Mutations in a minibinder against ribosome hibernation promoting factor

The target was ribosome hibernation promoting factor from Verrucomicrobiota, possibly just one domain of it: MKQHDVIISGHNMELTEAIKNMVHEKAEKLFEHDDHIIRMRVELDYDTHNSSHQAEFIAKGQLEVRGNDHFASAATNDLYKSIDDMVSKLDRMLRRRSRMNKVKRKDTHPVDIPAEIPKAS

The starting binder was a helical protein of 64 residues: SIEALRRQVRAAVRYFEESERREVRGLFRKTQRADAQGDEVRYRLLIGQLLDAIRFYLRKAARQ

Here is the predicted structure of the unmutated complex.
């Protein structure tokens, strides 16, 4: 039973079943890592405004998580790569948050820093 | 070339489910029209989406 709420929109492109299925496949990995995700919104766009060389595929993602939302985006000349990169950024944000919570729960004294330094995003 | 792309589509769709095959063939027809119309922006978009769909469905088929 798939109760993961994934909302996909596309602009200036064909929003095919293959793209939807690929997005859902990538999103499932995020939901597997975190039971607190309420919804994921994905916006895909094909940008033909010539910022450097060629048209780019932009993938923007928003995770609605209990307490806070996470946002990430990626742009490359390959739609699947842009989606994969965007999802990877969100996954790293979720894993960083989970690691921080574990460290706090383990502390018996006021300590201010996790054992590994999380990167500032 | 559109002929080379057509051969790739024909070879690949043999492994797809009916709905997947219909989608890929639909993308090919749109690509062919964009090529015939000289719409380079739309052609590049559609050929990219077509090849991505083919790769995705081939990978799905290989998992079974």
């Amino acid at each position: 039973m798939k109760q993961h709420d994934v909302i996909i929109s596309g602009h200036n492109m064909e929003l095919t079943e293959a793209i939807k299925n690929m997005v859902h496949e990538k999103a499932e990995k995020l939901f597997e890592h975190d039971d607190h995700i309420i919804r994921m919104r994905v916006e895909l766009d094909y940008d033909t405004h010539n910022s450097s060389h060629q048209a780019e595929f932009i993938a923007k993602g928003q995770l609605e998580v209990r307490g806070n939302d996470h946002f990430a985006s990626a742009a490359t000349n390959d739609l699947y790569k842009s989606i994969d990169d965007m999802v990877s950024k969100l996954d790293r944000m979720l894993r960083r948050r989970s690691r921080m919570n574990k460290v706090k729960r383990k502390d018996t004294h006021p300590v201010d820093i996790p054992a590994e330094i999380p990167k500032a995003s | 070339s559109i002929e080379a792309l057509r051969r790739q589509v024909r070879a690949a769709v043999r492994y797809f489910e009916e709905s997947e095959r219909r989608e890929v063939r639909g993308l090919f027809r749109k690509t062919q029209r964009a090529d015939a119309q000289g719409d380079e922006v739309r052609y590049r978009l559609l050929i990219g989406q077509l090849l991505d769909a083919i790769r995705f469905y081939l990978r799905k088929a290989a998992r079974q």

The site centered on a largely hydrophobic surface formed by the target's helical residues Ala18, Ile19, Met22, Leu79 and Tyr80. It extended over a loop carrying Met13, Glu14 and Thr16 to the strand residues Tyr46 and Phe57. The binder's third helix ran along it, from Val41 against target Thr48, through Leu45, Gln49, Asp52, Phe56 and Tyr57, to Arg63 in a salt bridge with target Glu25. From the second helix, binder Glu23 hydrogen-bonded to the target backbone and Leu27 rested on the loop. Binder Lys30 and Arg42 both paired with target Glu14.

All structures and changes in binding described here were predicted computationally, and none was measured in the lab. Each step mutated the parent sequence, meaning the best design up to that point, and was judged against it. Mutations were always in the binder.

The first step was Tyr43Ala, at a third-helix position where the tyrosine had no steady contact with the target. Predicted binding was stronger, and the variant became the parent sequence. The alanine made no lasting contact either, so the contacts did not explain the gain.

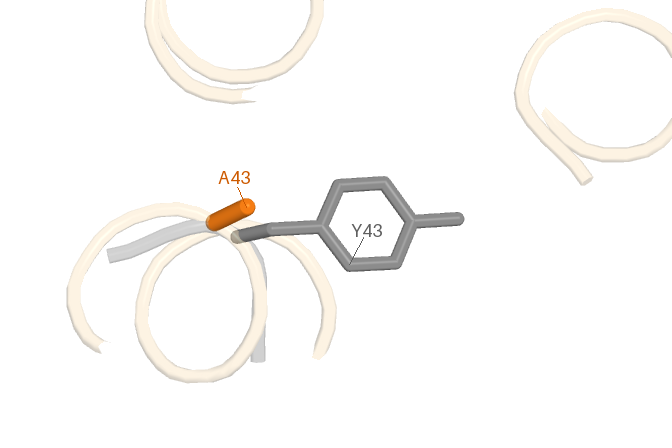
Binder mutation Tyr43Ala, with the old side chain in gray and the new one in orange; target residues, blue in other close-ups, are too distant to be drawn. In every panel, a dashed line is a polar contact in that particular model; some don't hold up in repeat predictions, and the text doesn't count them.

Next, Glu23Asp was paired with Arg63Leu. Glu23 had lain against target Thr16 and Glu17 and hydrogen-bonded to the backbone of Glu17 and Ala18, while Arg63 had paired with target Glu25. The modelled interaction got much weaker, and the binder could no longer be placed reliably. Aspartate may have been too short to reach the backbone, and leucine cannot form a salt bridge, but the two effects were not separated.

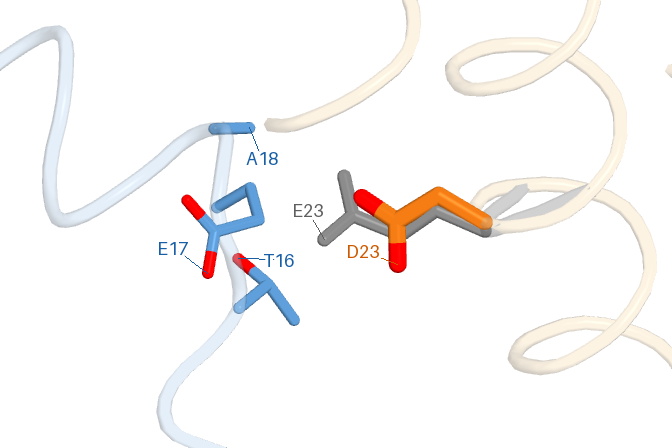
Glu23Asp overlaid on the parent pose, with target Thr16, Glu17 and Ala18.

Leu27Gln and Arg44Lys changed a leucine that rested on target Glu14 and Thr16 and an arginine that only grazed target Tyr46. The pair was computed to be strongly unfavorable, with no dependable bound arrangement. Losing a nonpolar cover over the target loop seemed the likelier cause, although the conservative change at 44 could not be excluded.

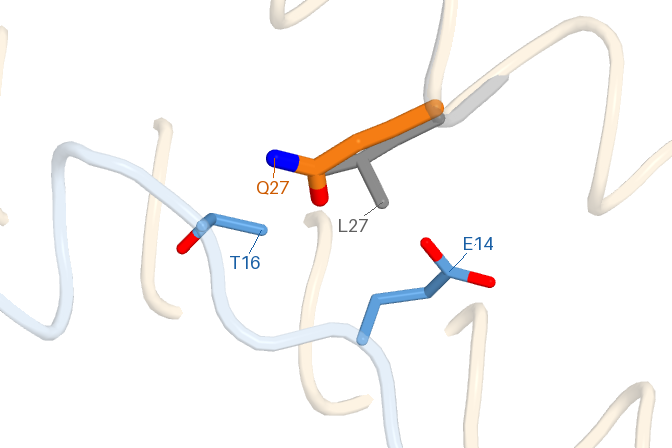
Leu27Gln overlaid on the parent pose, beside target Glu14 and Thr16.

The following step combined Phe56Ser with Arg63Ala. The phenyl ring had lain across target Ala18, Asn21 and Met22, and the arginine had reached Glu25 farther along that target helix. Predicted binding was far weaker, and the binder's position became uncertain. These small side chains presumably gave up both hydrophobic packing and charge pairing at this end of the third helix.

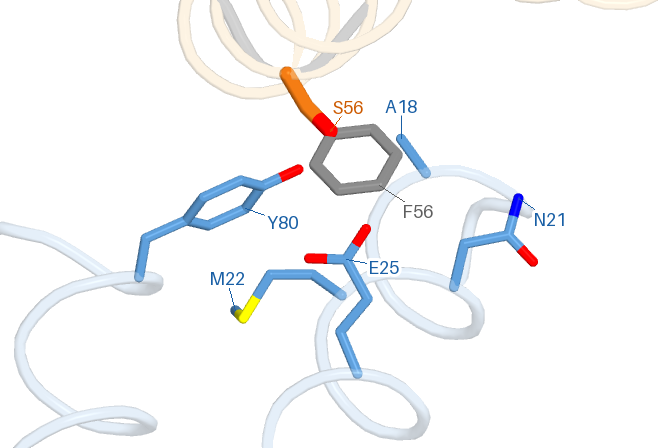
Phe56Ser overlaid on the parent pose, with target Ala18, Asn21, Met22, Glu25 and Tyr80.

Leu45Val came with Phe56Trp. Leu45 had nestled among target Met13, Tyr46 and Phe57, well away from binder Phe56 on target Ala18, Asn21 and Met22. The modelled interaction got weaker. Valine kept target Met13 and Tyr46 but lost Phe57, whereas tryptophan kept the old ring's partners and added target Glu25 and Tyr80. New contacts also appeared elsewhere, including a hydrogen bond from binder Asp52 to the backbone of target Leu79. Valine's shorter reach or tryptophan's bulk may have outweighed these additions.

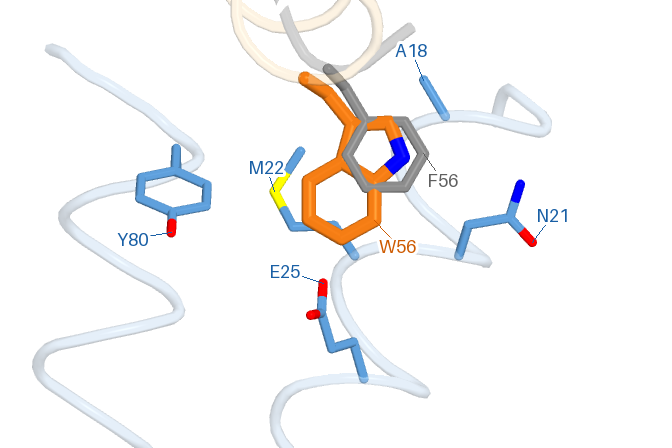
Phe56Trp with target Ala18, Asn21, Met22, Glu25 and Tyr80.

Leu45Ser, made alone, again changed the leucine lying against target Met13, Tyr46 and Phe57. It was computed to be highly unfavorable, and no convincing complex emerged. A small hydroxyl side chain can bury little of a methionine and two aromatic rings, which suggested that this patch needed a substantial nonpolar partner.

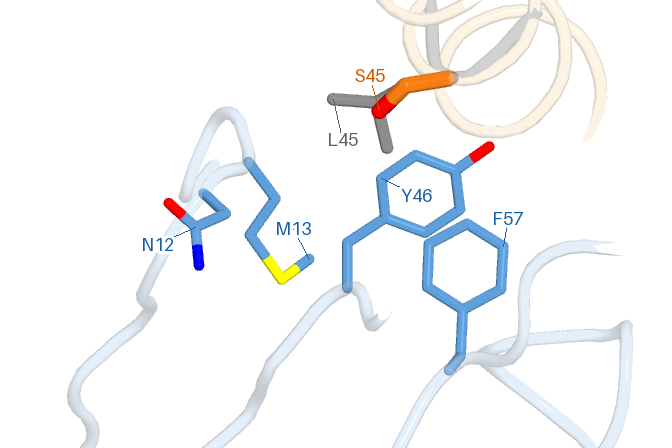
Leu45Ser overlaid on the parent pose, among target Asn12, Met13, Tyr46 and Phe57.

Arg59Glu reversed a charge on the third helix, where the arginine had no persistent target partner. Predicted binding was about the same, and the mutation was not carried forward. The glutamate also stayed free of the target, as would be expected of a position facing mostly solvent in this parent sequence.

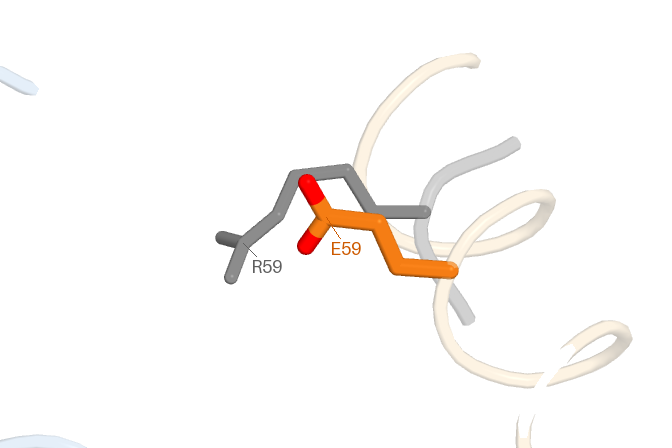
Arg59Glu, with no target residue near enough to be drawn.

Val41Asn and Leu45Asn replaced the valine on target Thr48 and, one helical turn along, the leucine on target Met13, Tyr46 and Phe57. The modelled interaction became far weaker, leaving no trustworthy pose. Asparagine is close to leucine in size, so polarity at 45 was a plausible problem, in keeping with the serine result. The loss of Val41 may have contributed.

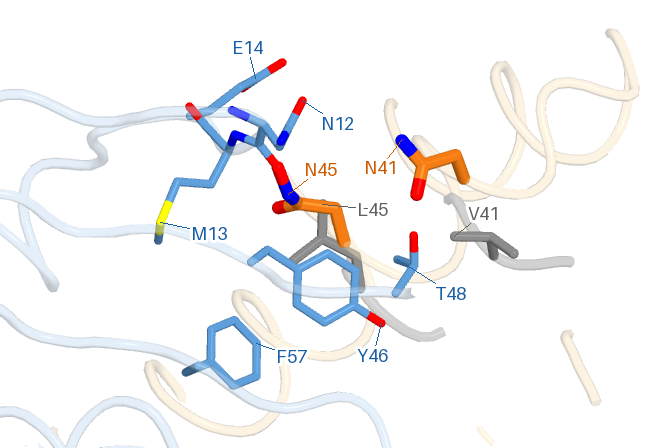
Leu45Asn and Val41Asn with target Met13, Tyr46, Thr48 and Phe57.

In the next step, Ala53Gly accompanied Phe56Arg. The alanine had just brushed target Ala18 and Tyr80, while the phenylalanine covered target Ala18, Asn21 and Met22. Predicted binding was much weaker, with no well-defined placement of the binder. Glycine tends to destabilize helices, and arginine would bring a charge onto a mostly nonpolar surface, so either could have been responsible.

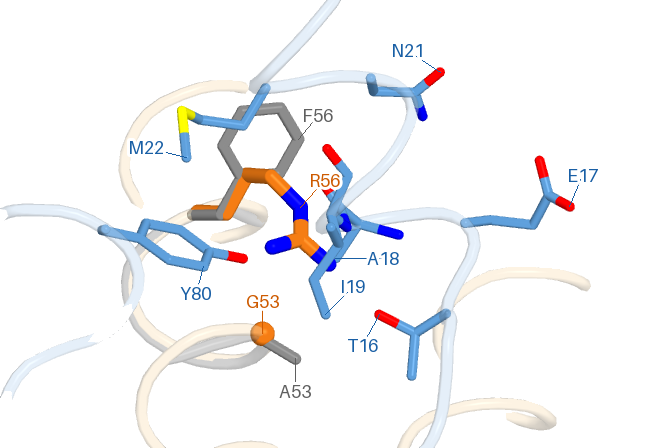
Phe56Arg and Ala53Gly overlaid on the parent pose, near target Ala18, Asn21, Met22 and Tyr80.

Arg14Pro and Asp52Leu followed. Arg14, in the first helix, had no regular contact with the target, and Asp52 lay against target Tyr80, close to the like charge of target Asp78. The modelled interaction got much stronger, and both mutations joined Tyr43Ala in the parent sequence. Leu52 packed against target Ala18, Ile19, Met22, Leu79 and Tyr80. Around it, binder Arg55 settled on target Tyr80 and binder Gln49 on target Thr16, while binder Leu27 and Arg42 let go of target Glu14. Filling a hydrophobic pocket while removing a charge repulsion was the likely explanation, although the leucine was never tested without the proline.

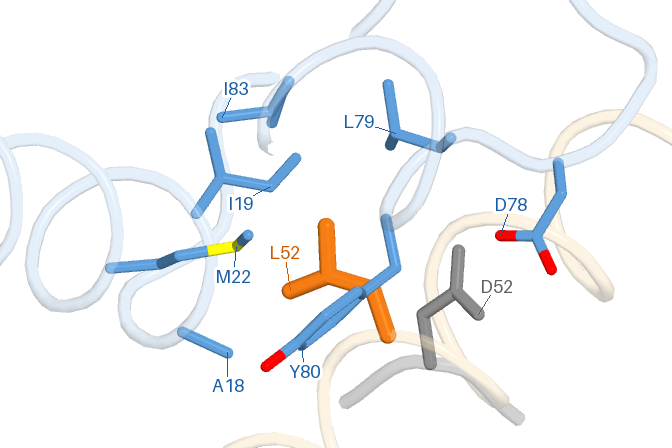
Asp52Leu with target Ala18, Ile19, Met22, Asp78, Leu79 and Tyr80.

Glu23Asn and Gln49Ile altered two polar contacts. Glu23 now hydrogen-bonded to target Thr16 as well as the backbone of Glu17 and Ala18, and Gln49 bonded to the backbone of target Glu14 while lying on Thr16. This combination was computed to be very unfavorable, and the complex lost its defined geometry. Isoleucine's side chain cannot hydrogen-bond, and asparagine is shorter than glutamate and uncharged, so both links to the target backbone may have been broken.

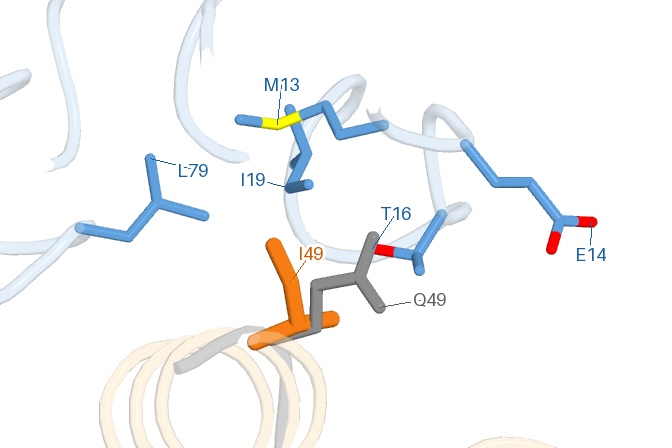
Gln49Ile overlaid on the parent pose, with target Met13, Glu14, Thr16, Ile19 and Leu79.

Arg44Ile was then made with Gly48Tyr. Both original residues had only glancing contacts, Arg44 with target Tyr46 and Phe57, and Gly48 with target Phe57 and Leu79. Predicted binding was weaker. Ile44 had no steady partner, but Tyr48 lay against target Phe57 and Leu79 and hydrogen-bonded to Asp78 and the Leu79 backbone. Among other shifts, binder Val41 left target Thr48 and binder Gln49 left target Thr16. The ring may have made room for itself by displacing the helix.

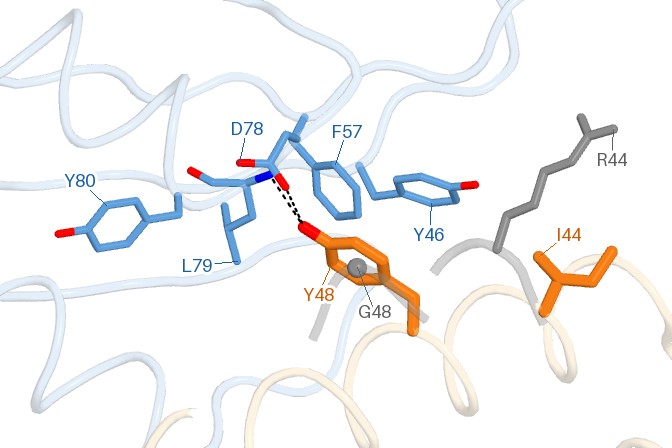
Gly48Tyr and Arg44Ile with target Tyr46, Phe57, Asp78, Leu79 and Tyr80.

Gly48Ile changed only that glycine, at the edge of target Phe57 and Leu79. Here the modelled interaction got far weaker. Isoleucine touched target Phe57, and binder Arg42 regained its salt bridge, but binder Glu23 and Leu52 no longer packed against target Ala18. Glycine probably allowed a close approach that both larger residues hindered, with tyrosine perhaps recovering part of the cost through its hydrogen bonds.

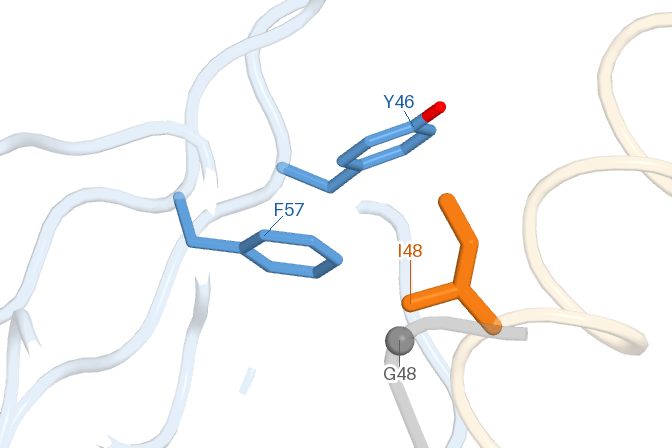
Gly48Ile beside target Tyr46 and Phe57.

Leu52Phe and Ala53Val enlarged two neighbors, the leucine among target Ala18, Ile19, Met22, Leu79 and Tyr80, and the alanine that skimmed target Ala18. Together they were computed to be strongly unfavorable. Phe52 kept all of leucine's partners and reached target Ile83, and Val53 met target Thr16 and Ala18. However, binder Glu23 lost its packing against target Ala18, as did binder Gln49 against target Thr16. One or both mutations may have overfilled an already snug region.

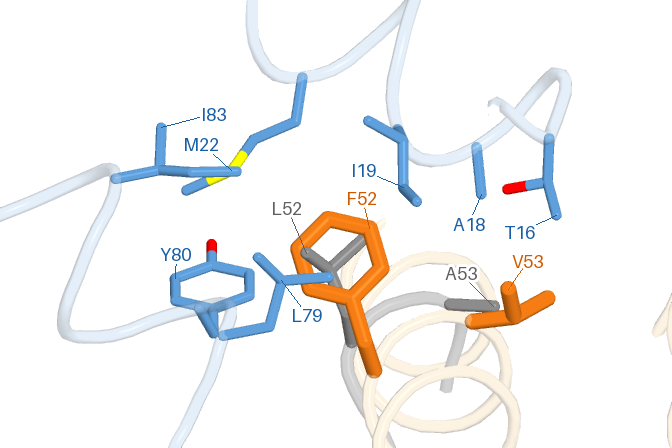
Leu52Phe and Ala53Val with target Thr16, Ala18, Ile19, Met22, Leu79, Tyr80 and Ile83.

Arg63Lys exchanged the basic residue paired with target Glu25. Predicted binding hardly changed, and the parent sequence kept its arginine. Lysine preserved the salt bridge, though it came near the like charge of target Lys29. Either positive side chain appeared to serve.

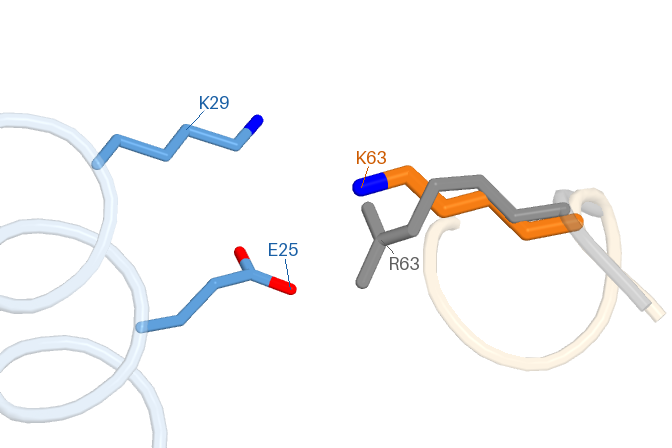
Arg63Lys with target Glu25 and Lys29.

Glu23Lys was combined with Arg55Met. The glutamate had hydrogen-bonded to target Thr16 and the backbone of Glu17 and Ala18, and the arginine had leaned on target Tyr80. The modelled interaction got weaker. Met55 stayed on that tyrosine, but Lys23 only grazed target Glu17. Binder Leu27 also came away from target Thr16, and binder Tyr57 lost its hydrogen bond to the backbone of target Ala18. The contacts pointed to position 23, probably because lysine cannot accept hydrogen bonds from backbone amides. They did not explain why this pair cost less than the pairs containing aspartate or asparagine there.

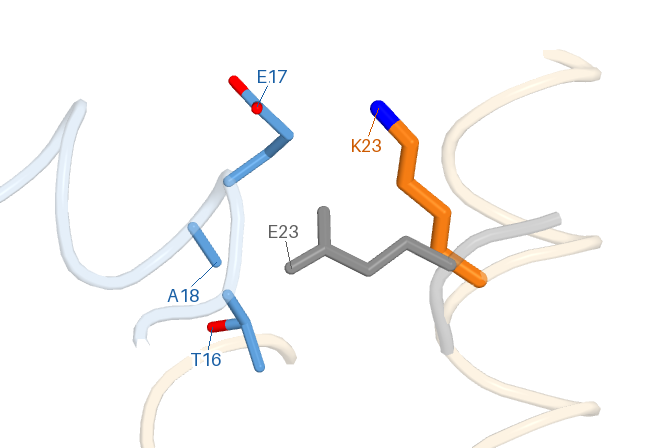
Glu23Lys with target Thr16, Glu17 and Ala18.

Phe56Val removed a ring that, in this parent sequence, lay on target Asn21, Met22 and Glu25. The mutation was computed to be roughly neutral and was not retained. Valine packed against target Ala18, Met22 and Tyr80. With Leu52 present, at least, a smaller hydrophobic residue seemed sufficient at 56.

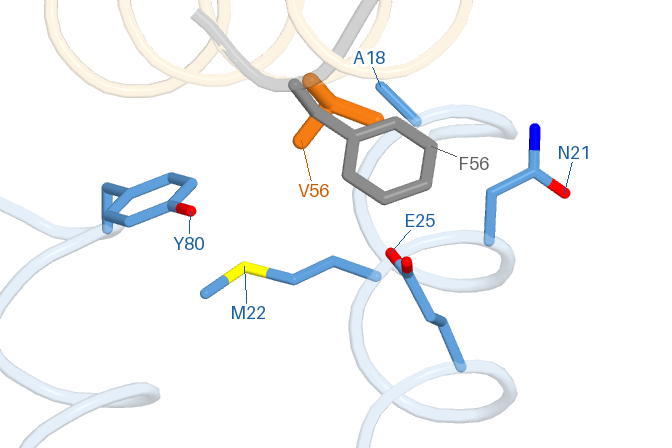
Phe56Val with target Ala18, Asn21, Met22, Glu25 and Tyr80.

Arg55Leu and Arg59His both involved target Tyr80, against which Arg55 packed and to which Arg59 now made a hydrogen bond. The modelled interaction stayed much as it was, and the parent sequence was kept. Leucine took over the packing and histidine the hydrogen bond, suggesting that neither role depended on arginine itself.

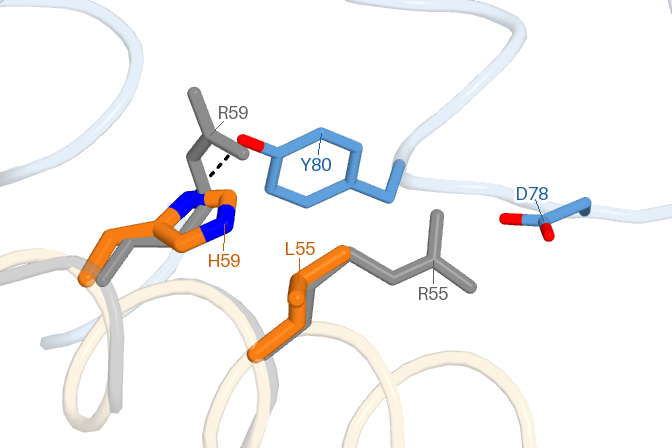
Arg55Leu and Arg59His with target Asp78 and Tyr80.

Leu52Lys replaced the leucine seated among target Ala18, Ile19, Met22, Leu79 and Tyr80. Predicted binding was far weaker. Lysine retained only target Tyr80 and formed no salt bridge with nearby Asp78, while binder Val41 slipped off target Thr48. Since designs with either charge at 52 fared much worse than the one with leucine, nonpolar burial probably mattered more here than matching the neighboring charge.

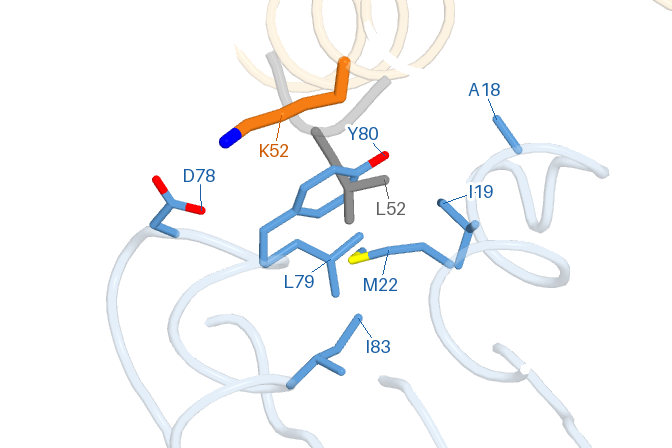
Leu52Lys with target Ala18, Ile19, Met22, Asp78, Leu79 and Tyr80.

The best design overall carried Arg14Pro, Tyr43Ala and Asp52Leu. Its interface was modelled with confidence, and its predicted binding was much stronger than that of the start. Its sequence was: SIEALRRQVRAAVPYFEESERREVRGLFRKTQRADAQGDEVRARLLIGQLLLAIRFYLRKAARQ

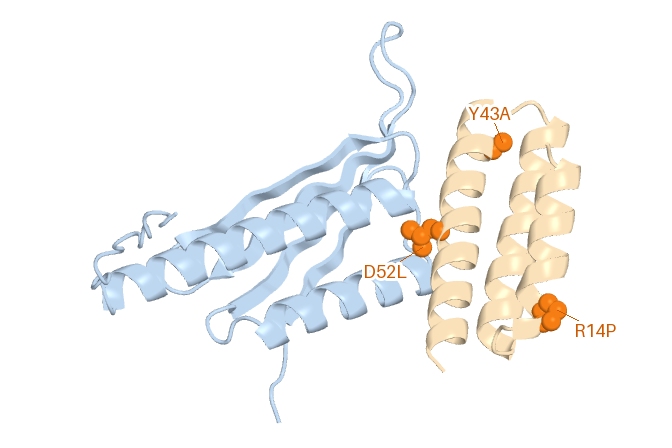
The whole final complex, with the target in pale blue, the binder in pale orange and the side chains of Pro14, Ala43 and Leu52 as orange spheres.

Taken together, the predictions favored a binder with two well-fitted hydrophobic anchors: Leu52 in the pocket lined by target Ala18, Ile19, Met22, Leu79 and Tyr80, and Leu45 against target Met13, Tyr46 and Phe57. Between them they favored glycine at 48. They also supported keeping binder Glu23 and Gln49 for hydrogen bonds to the target backbone, and Leu27 and Val41 for nonpolar packing, although that evidence came entirely from paired mutations. Binder Tyr57 also bonded to the target backbone but was never varied.

The models allowed more freedom toward the end of the third helix, accepting phenylalanine or valine at 56, arginine or lysine at 63, and replacements at 55 and 59 that preserved contact with target Tyr80. They disfavored charge at 52, a small or polar residue at 45, bulk at 48, and enlarging 52 and 53 together. Extra contacts often accompanied weaker predicted binding, so the side chains favored against this target were those that filled its nonpolar patches while leaving the binder closely seated.